# Mutating a minibinder against a Burkholderia ankyrin repeat protein

The starting design is a 64-residue minibinder that lays its second helix across a largely helical site on an ankyrin repeat domain-containing protein from Burkholderia sp. Nafp2/4-1b. Every structure and effect described here is a computer prediction, with no binding measurement behind it.

Target sequence: MVNTDVLTMLTSTKAPVVRRGSDQSNSLAIALSRALQYPVFGALAQRHDPEGQFEATAWAMACTQHQLKDDAQRCGDAQLRDPGYALNLLRAAAGTGQPGAVLELAIRHPMQWNTIALPDGMMLVDHLYAMAAHGDIAALELIKNGCKVPGACSDPVFTRNVLTSLEFQFGRDALPAAYVGQLEGPDAERQRAIERATALRRSLPGRST

Starting binder: MTREEVREQFKNELRELKERTDRLLADSNASPDEKIIIEVMYNFEHLHIMRKAQPQLVIADFEQ

The predicted pose of the binder on its target:
């Protein structure tokens, strides 16, 4: 529907990105395991840092969308029984740039990323692209999946080839021989995409050497 | 719920998603572009189900 220039958007990101080192902290399961070490939700809810907000989100989601709802001590607060509260916590955590929260929202709202405003005044799409520009593989995969929709992105085969190449280059499988077979189209077009991904990575904030 | 019950619920959700998707793809009125969109939506929903299952396993371990 929108003819998005994905590669240009990757180079013009402005949203904050929180902690792109360990990808294990982006998991709702890990966040929930950490959250449940607090004796009560109120103790966890006092944290305002992005990780604490994501942990609080995981707890609240467990009270409405998972089986923790039967734990009256942990889920007895009327607010925690309201699915809208958990979704508001998710939006707030995503607005800090917390990667797990951004991914959760993006997965729940396919084709709607440019219509979901976050509390920091940015759109969900802005945070997702910032994560991808910082080398977040899951963000790159979501953007690539969205680019499969007819008319969604400009030059879609080339764009998906560049995104795939970036995933391997960010993931330390940088040699083209390791991934060229996964690209689409003629060899010359695959090489053009690999070269663009290499050049693009040099300009992106996620490059580290 | 036990871990086994969580896994069985998860398998059922994936099965139901696959069955709904297959029905949509079998619709003789669906265009090639519409079939691609159905497949993209399947990918997002599949990922959602996979991610939802993990916290439920944590709860099962925590409460057991």
């Amino acid at each position: 529907m929108v003819n998005t220039d994905v590669l240009t958007m990757l180079t013009s990101t402005k949203a904050p990105v929180v902690r792109r080192g360990s990808d294990q902290s982006n998991s709702l399961a890990i966040a929930l395991s950490r959250a449940l070490q607090y004796p009560v939700f109120g103790a966890l809810a006092q944290r305002h840092d992005p990780e604490g907000q994501f942990e609080a989100t995981a707890w609240a989601m467990a009270c409405t969308q998972h089986q923790l709802k039967d734990d009256a001590q942990r889920c007895g607060d009327a607010q925690l029984r309201d699915p809208g509260y958990a979704l508001n916590l998710l939006r707030a955590a995503a607005g800090t740039g917390q990667p797990g929260a951004v991914l959760e929202l993006a997965i729940r709202h396919p084709m709607q990323w440019n219509t979901i405003a976050l509390p920091d005044g940015m759109m969900l799409v802005d945070h997702l692209y910032a994560m991808a520009a910082h080398g977040d593989i899951a963000a790159l995969e979501l953007i690539k999946n969205g680019c499969k929709v007819p008319g969604a992105c400009s030059d879609p085969v080339f764009t998906r080839n560049v995104l795939t190449s970036l995933e391997f280059q960010f993931g330390r499988d940088a040699l083209p021989a390791a991934y060229v077979g996964q690209l689409e189209g003629p060899d010359a077009e695959r090489q053009r995409a690999i070269e663009r991904a290499t050049a693009l990575r040099r300009s992106l904030p996620g490059r580290s050497t | 719920m036990t871990r086994e019950e969580v896994r069985e619920q998860f398998k059922n959700e994936l099965r139901e998603l696959k069955e709904r998707t297959d029905r949509l793809l079998a619709d003789s009125n669906a265009s090639p572009d519409e079939k691609i969109i159905i497949e993209v939506m399947y990918n997002f929903e599949h990922l959602h189900i996979m991610r939802k299952a993990q916290p439920q396993l944590v709860i099962a371990d925590f409460e057991q």

Near the start of the binder's helix, D33, I36 and V40 rest against the target's K148 to P150 stretch. In the middle, binder F44 and L47 meet the target around I107, P110 and L142, while binder R51 forms a salt bridge with target E104. Farther along, binder P55, V58, I59 and F62 lie across a surface that includes target L28, L32, L36 and L68.

Each step makes one mutation in the binder and compares the result with the working design, the best one so far.

## Step 1: F44->L

Q: Binder F44 nestles among target P110, W113, L142 and N145. What happens with leucine here?

A: The mutation is predicted to be severely damaging and is dropped. Of those partners, leucine keeps only P110. It is still hydrophobic, but probably lacks the reach and broad face that let the ring fill this pocket.

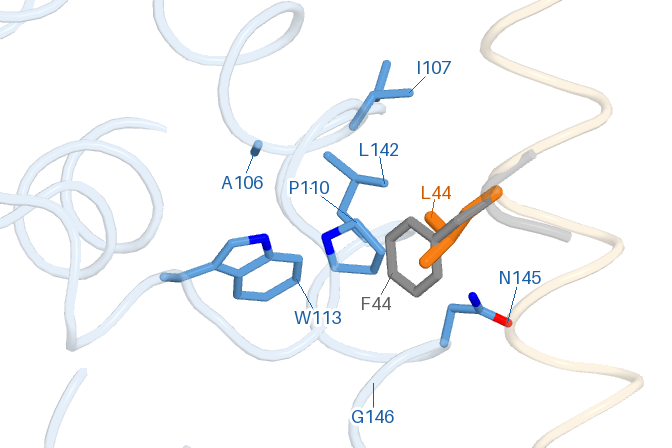
F44->L near target P110, W113, L142 and N145, with the old side chain gray, the new one orange and target residues blue. Throughout, dashed lines are the polar contacts of just the one model drawn; a bond that most other predictions lack is treated as absent in the text.

## Step 2: Q54->M

Q: Binder Q54 only grazes target A29. How does methionine compare?

A: The two are about level by the score, so glutamine stays. Methionine also just grazes A29, suggesting that this position has too little surface nearby to reward a greasier side chain.

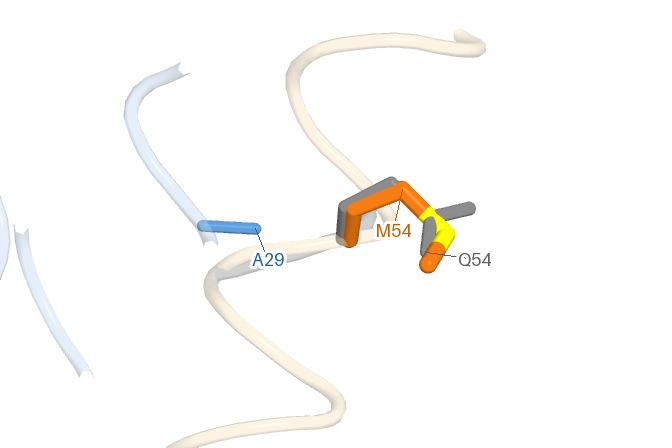
Q54->M beside target A29.

## Step 3: I37->T

Q: Binder I37 lightly brushes target M111, V149 and P150. What does the smaller, more polar threonine do?

A: It outperforms isoleucine in silico, and T37 joins the working design. Threonine still brushes V149 and P150, while binder M41 loses its contact with target M111. These contacts do not explain the gain, though a polar group may suit a position that is scarcely buried.

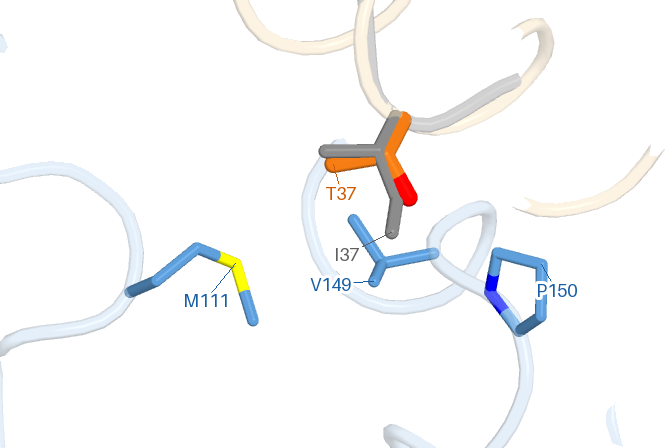
I37->T with target M111, V149 and P150.

## Step 4: N43->V

Q: Binder N43 hydrogen-bonds to target N145. What follows from using valine, whose side chain cannot?

A: Valine is predicted to be tolerated, with no real gain, and is not kept. It makes only glancing contact with N145. Binder V40 loses that same target residue, while binder M41 regains target M111. The hydrogen bond appears to contribute little.

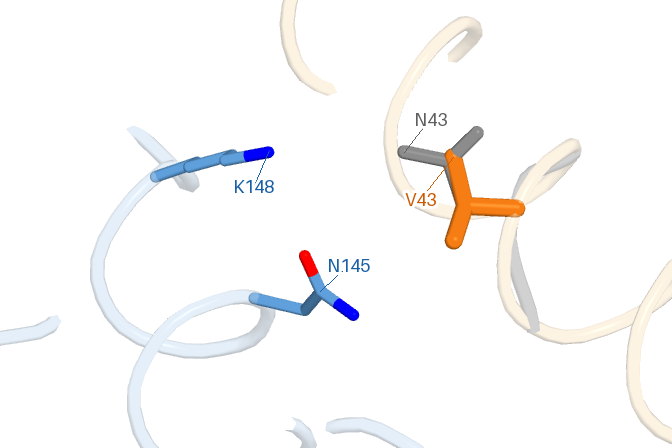
N43->V near target N145 and K148.

## Step 5: F44->Y

Q: Tyrosine adds a hydroxyl to the binder ring that sits among target P110, W113, L142 and N145. How does it fare?

A: This design is inferior by the score, so F44 remains. Tyrosine keeps those partners and hydrogen-bonds to the backbone of target L142 and G146. Binder V40 also gains a backbone hydrogen bond to target N145, and binder H48 reaches target I107. Added contacts need not help: the cost of burying a hydroxyl in a snug pocket may outweigh them.

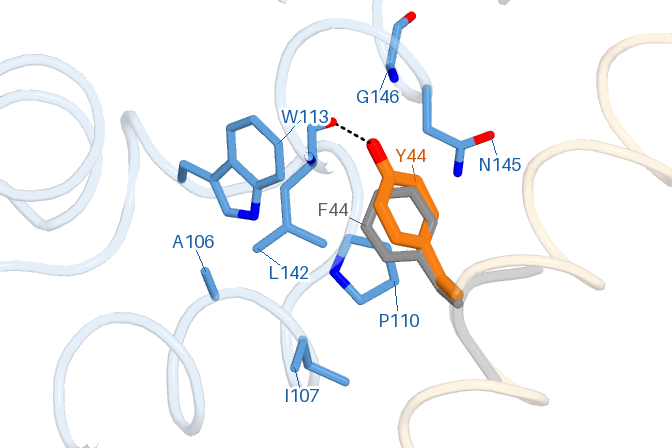
F44->Y among target P110, W113, L142, N145 and G146.

## Step 6: D33->M

Q: Binder D33 rests against target P150. What is the effect of exchanging its charge for methionine?

A: The exchange is predicted to weaken binding and is discarded. Methionine touches the same proline, so the contacts offer no explanation. Aspartate can stabilize the start of a helix, and that may be its role here.

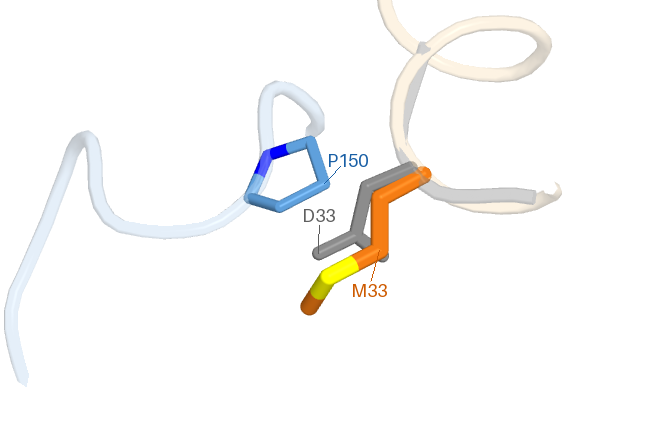
D33->M beside target P150.

## Step 7: F62->S

Q: Binder F62 lies against target L36 and R74. What happens when it shrinks to serine?

A: The mutant underperforms in silico and is set aside. Serine has no lasting contact with the target, and binder P55 loses target H66. The side chain is probably too short to reach either L36 or R74.

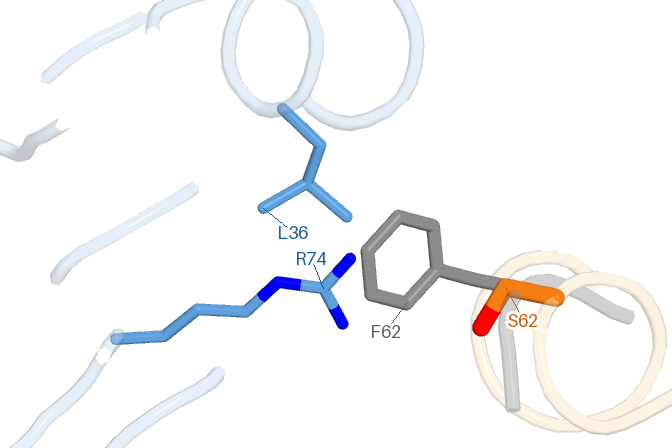
F62->S with target L36 and R74.

## Step 8: I59->M

Q: Binder I59 fits among target L32, A62, H66, Q67 and L68. How does unbranched methionine do in its place?

A: It is predicted to weaken binding sharply, so isoleucine stays. Methionine holds on to L32 alone. Binder R51 loses a hydrogen bond to the backbone of target N26, and binder P55 and V58 lose target H66 and S33, respectively, although binder M41 picks up target M111. Isoleucine's compact, branched shape seems to seat this whole end of the helix.

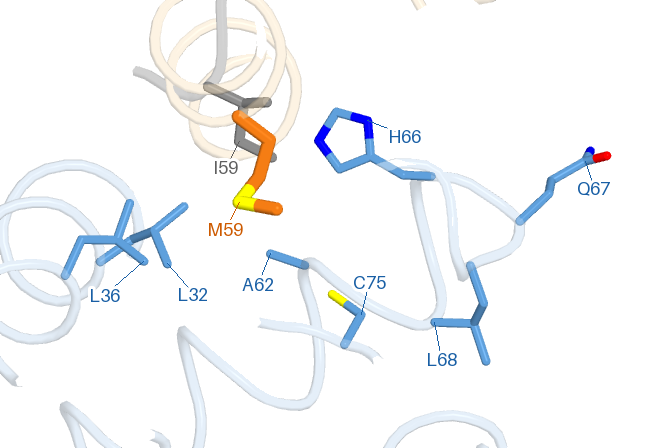
I59->M among target L32, A62, H66, Q67 and L68.

## Step 9: I36->Y

Q: Binder I36 leans on target P150. What comes of placing tyrosine there?

A: Tyrosine is predicted to be damaging and is not adopted. It still contacts P150, and binder N43 settles more closely against target N145, which leaves the decline unexplained. Aromatic rings often stack well on proline, but this one finds no new partner for its extra bulk.

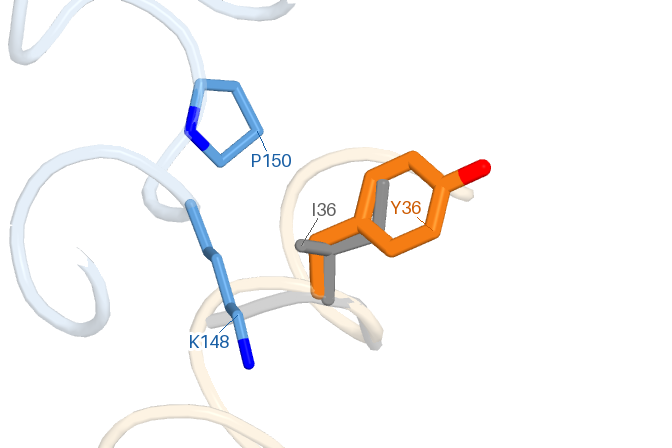
I36->Y near target K148 and P150.

## Step 10: I59->S

Q: What if binder I59, surrounded by target L32, A62, H66, Q67 and L68, becomes a small, polar serine?

A: The result is far inferior by the score, and I59 is retained. Serine touches only Q67 and L68. As with methionine, binder R51 loses its bond to target N26 and binder P55 loses target H66. Together, the two mutations suggest that this site needs both hydrophobic bulk and a matching shape.

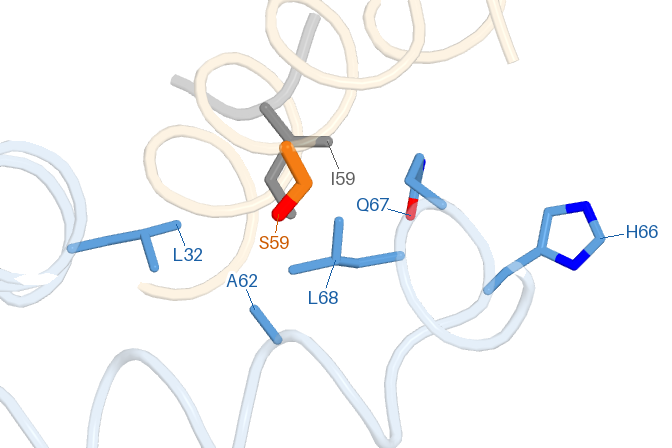
I59->S with target L32, A62, H66, Q67 and L68.

## Step 11: L47->Y

Q: Binder L47 makes a hydrophobic contact with target I107. How does the longer tyrosine compare?

A: It underperforms in silico, leaving leucine in place. Tyrosine keeps I107, reaches target L142 and hydrogen-bonds to target E141, while binder H48 also meets I107. The richer contacts do not account for the loss; perhaps the ring is awkward to accommodate.

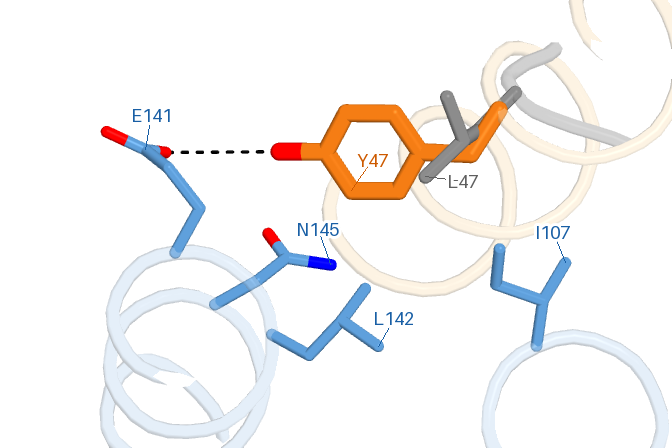
L47->Y near target I107, E141 and L142.

## Step 12: E63->L

Q: Binder E63 skims target Q67 and L68. What does leucine do here?

A: The mutation is predicted to be tolerated, but brings no advantage and is not carried forward. Leucine settles against Q67. Binder I59 gains target Q65 and binder F62 gains target L68, while binder P55 loses target H66. These shifts may simply cancel out.

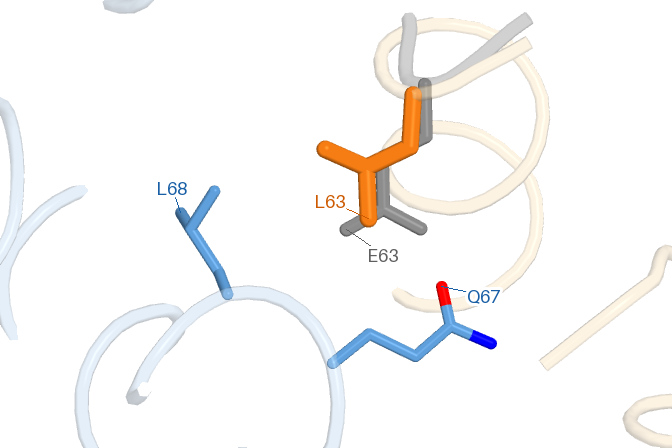
E63->L beside target Q67 and L68.

## Step 13: N43->I

Q: Binder N43 has a hydrogen bond to target N145. What happens with isoleucine, a slightly larger relative of valine?

A: Predicted binding is essentially unchanged, and N43 stays. Isoleucine only brushes target N145 and K148, and binder V40 again loses N145. This position seems to gain as little from hydrophobic bulk as from the hydrogen bond.

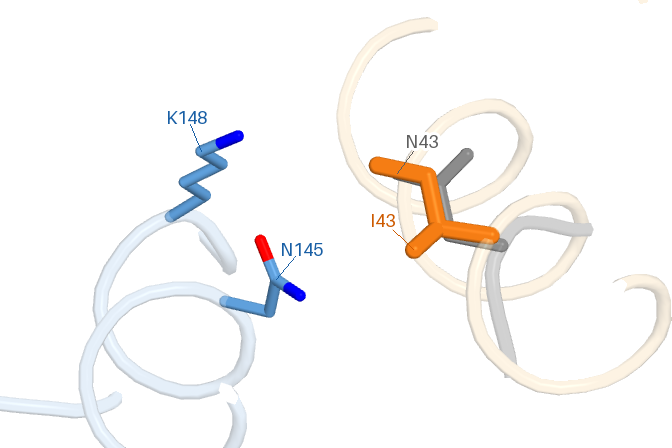
N43->I near target N145 and K148.

## Step 14: M41->Y

Q: In the working design, binder M41 contacts target P110. How does tyrosine fare?

A: It performs about equally in silico, so methionine is kept. Tyrosine touches both P110 and target M111, and binder V40 reaches M111 too. Since step 3 improved the design while losing a contact there, covering M111 appears to matter little.

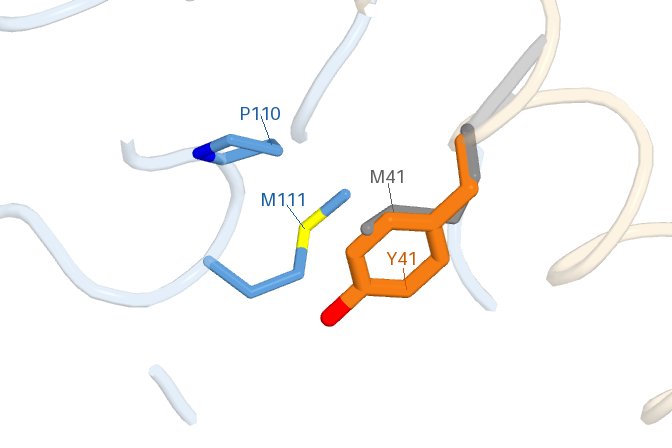
M41->Y with target P110 and M111.

## Step 15: D33->L

Q: What is the result of replacing binder D33, next to target P150, with leucine?

A: Leucine is predicted to be highly damaging and is discarded. The P150 contact persists and binder M41 gains target M111, but the distant binder R51 loses its hydrogen bond to target N26. Both hydrophobic replacements fare poorly despite touching P150, so aspartate may help through its charge or by supporting the binder's fold.

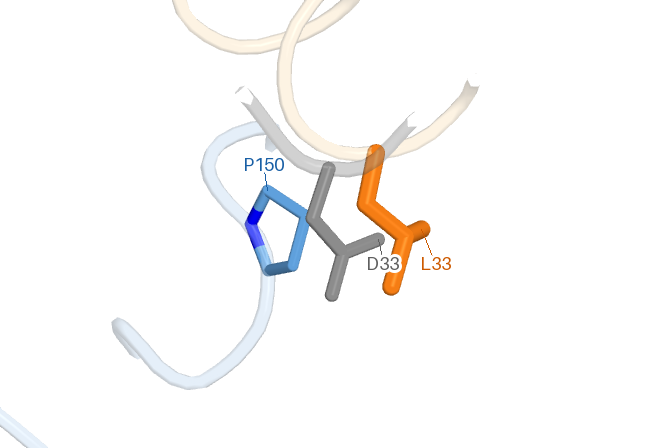
D33->L beside target P150.

## Step 16: P55->F

Q: Binder P55 sits within the helix, against target L28, A29 and H66. What does phenylalanine do here?

A: It is predicted to strengthen binding, and F55 enters the working design alongside T37. The ring keeps L28 and trades A29 and H66 for target L32, A58, M61 and A62. It probably fills a hydrophobic hollow that proline cannot reach. Removing proline also restores a backbone NH, which may steady the helix.

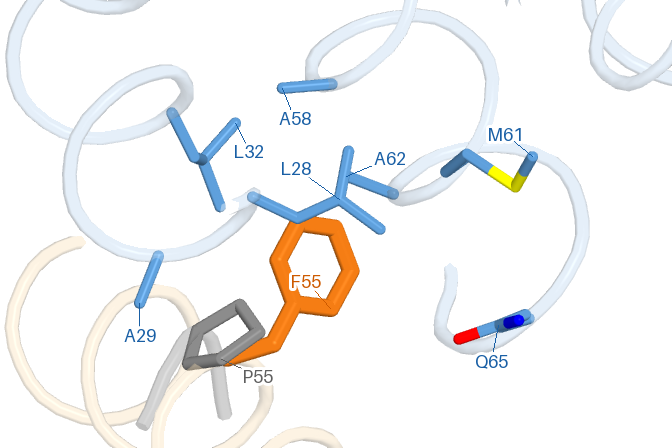
P55->F among target L28, A29, L32, A58, M61 and A62.

## Step 17: N43->D

Q: With F55 in place, binder N43 makes only faint contact with target N145. How does negatively charged aspartate compare?

A: Aspartate is predicted to be tolerated, without improvement, and is not kept. It forms no persistent contact with the target. Valine, isoleucine and aspartate all make little difference, suggesting that position 43 carries little of the interface.

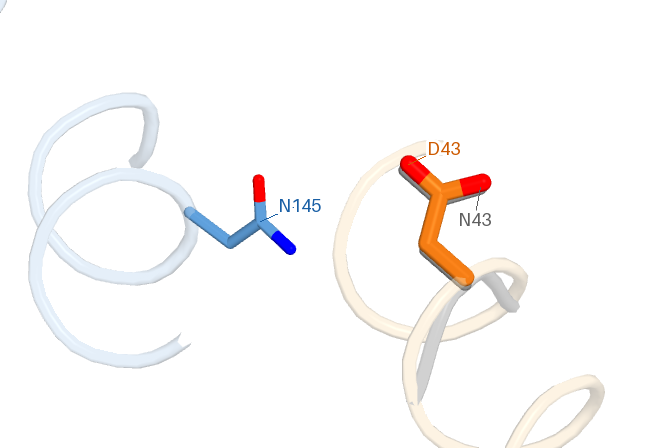
N43->D near target N145.

## Step 18: F62->E

Q: Binder F62 now touches target L36, L68 and R74. What happens when glutamate replaces the ring?

A: The designs are roughly tied by the score, so F62 stays. Glutamate loses L68 but still lies against L36 and R74, forming a salt bridge with the arginine. That pairing may offset the lost ring. Unlike serine, tested before F55 was added, glutamate is long enough to stay engaged.

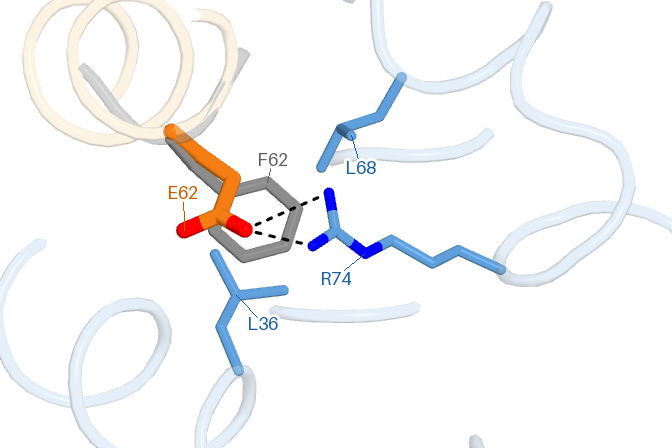
F62->E with target L36, L68 and R74.

## The final design

The best design overall carries I37->T and P55->F. It is far superior to the start by the score, and its interface is predicted with confidence.

Final binder: MTREEVREQFKNELRELKERTDRLLADSNASPDEKITIEVMYNFEHLHIMRKAQFQLVIADFEQ

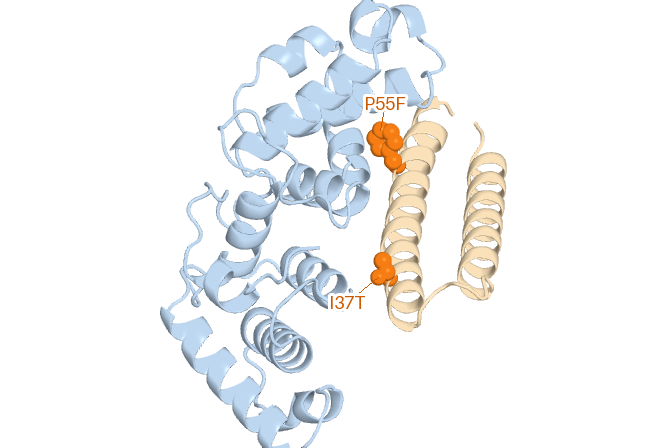
The final complex, with the target pale blue, the binder pale orange and the side chains that differ from the start as orange spheres.

## What this target wants from a binder

The predictions favor a helix anchored by well-fitted hydrophobic side chains at binder positions 44, 55 and 59. Phenylalanine at 44 suits the pocket formed by target P110, W113, L142 and N145. Another at 55 reaches target L28, L32, A58, M61 and A62. Branched isoleucine at 59 fits against target L32, A62 and L68.

Around these anchors, the predictions favor aspartate at binder position 33, isoleucine at 36, threonine at 37 and leucine at 47. Position 62 appears to need enough length to reach target L36 and R74, with either phenylalanine or glutamate serving. Binder V40, Q56, V58 and R51, with its salt bridge to target E104, also contact the target, but their importance is untested. Positions 41, 43, 54 and 63 accept the replacements tried without benefit.

The predictions argue against leucine at binder position 44, methionine or serine at 59, serine at 62 and hydrophobic replacements at 33. They also disfavor tyrosine at 36, 44 and 47, even where it adds hydrogen bonds.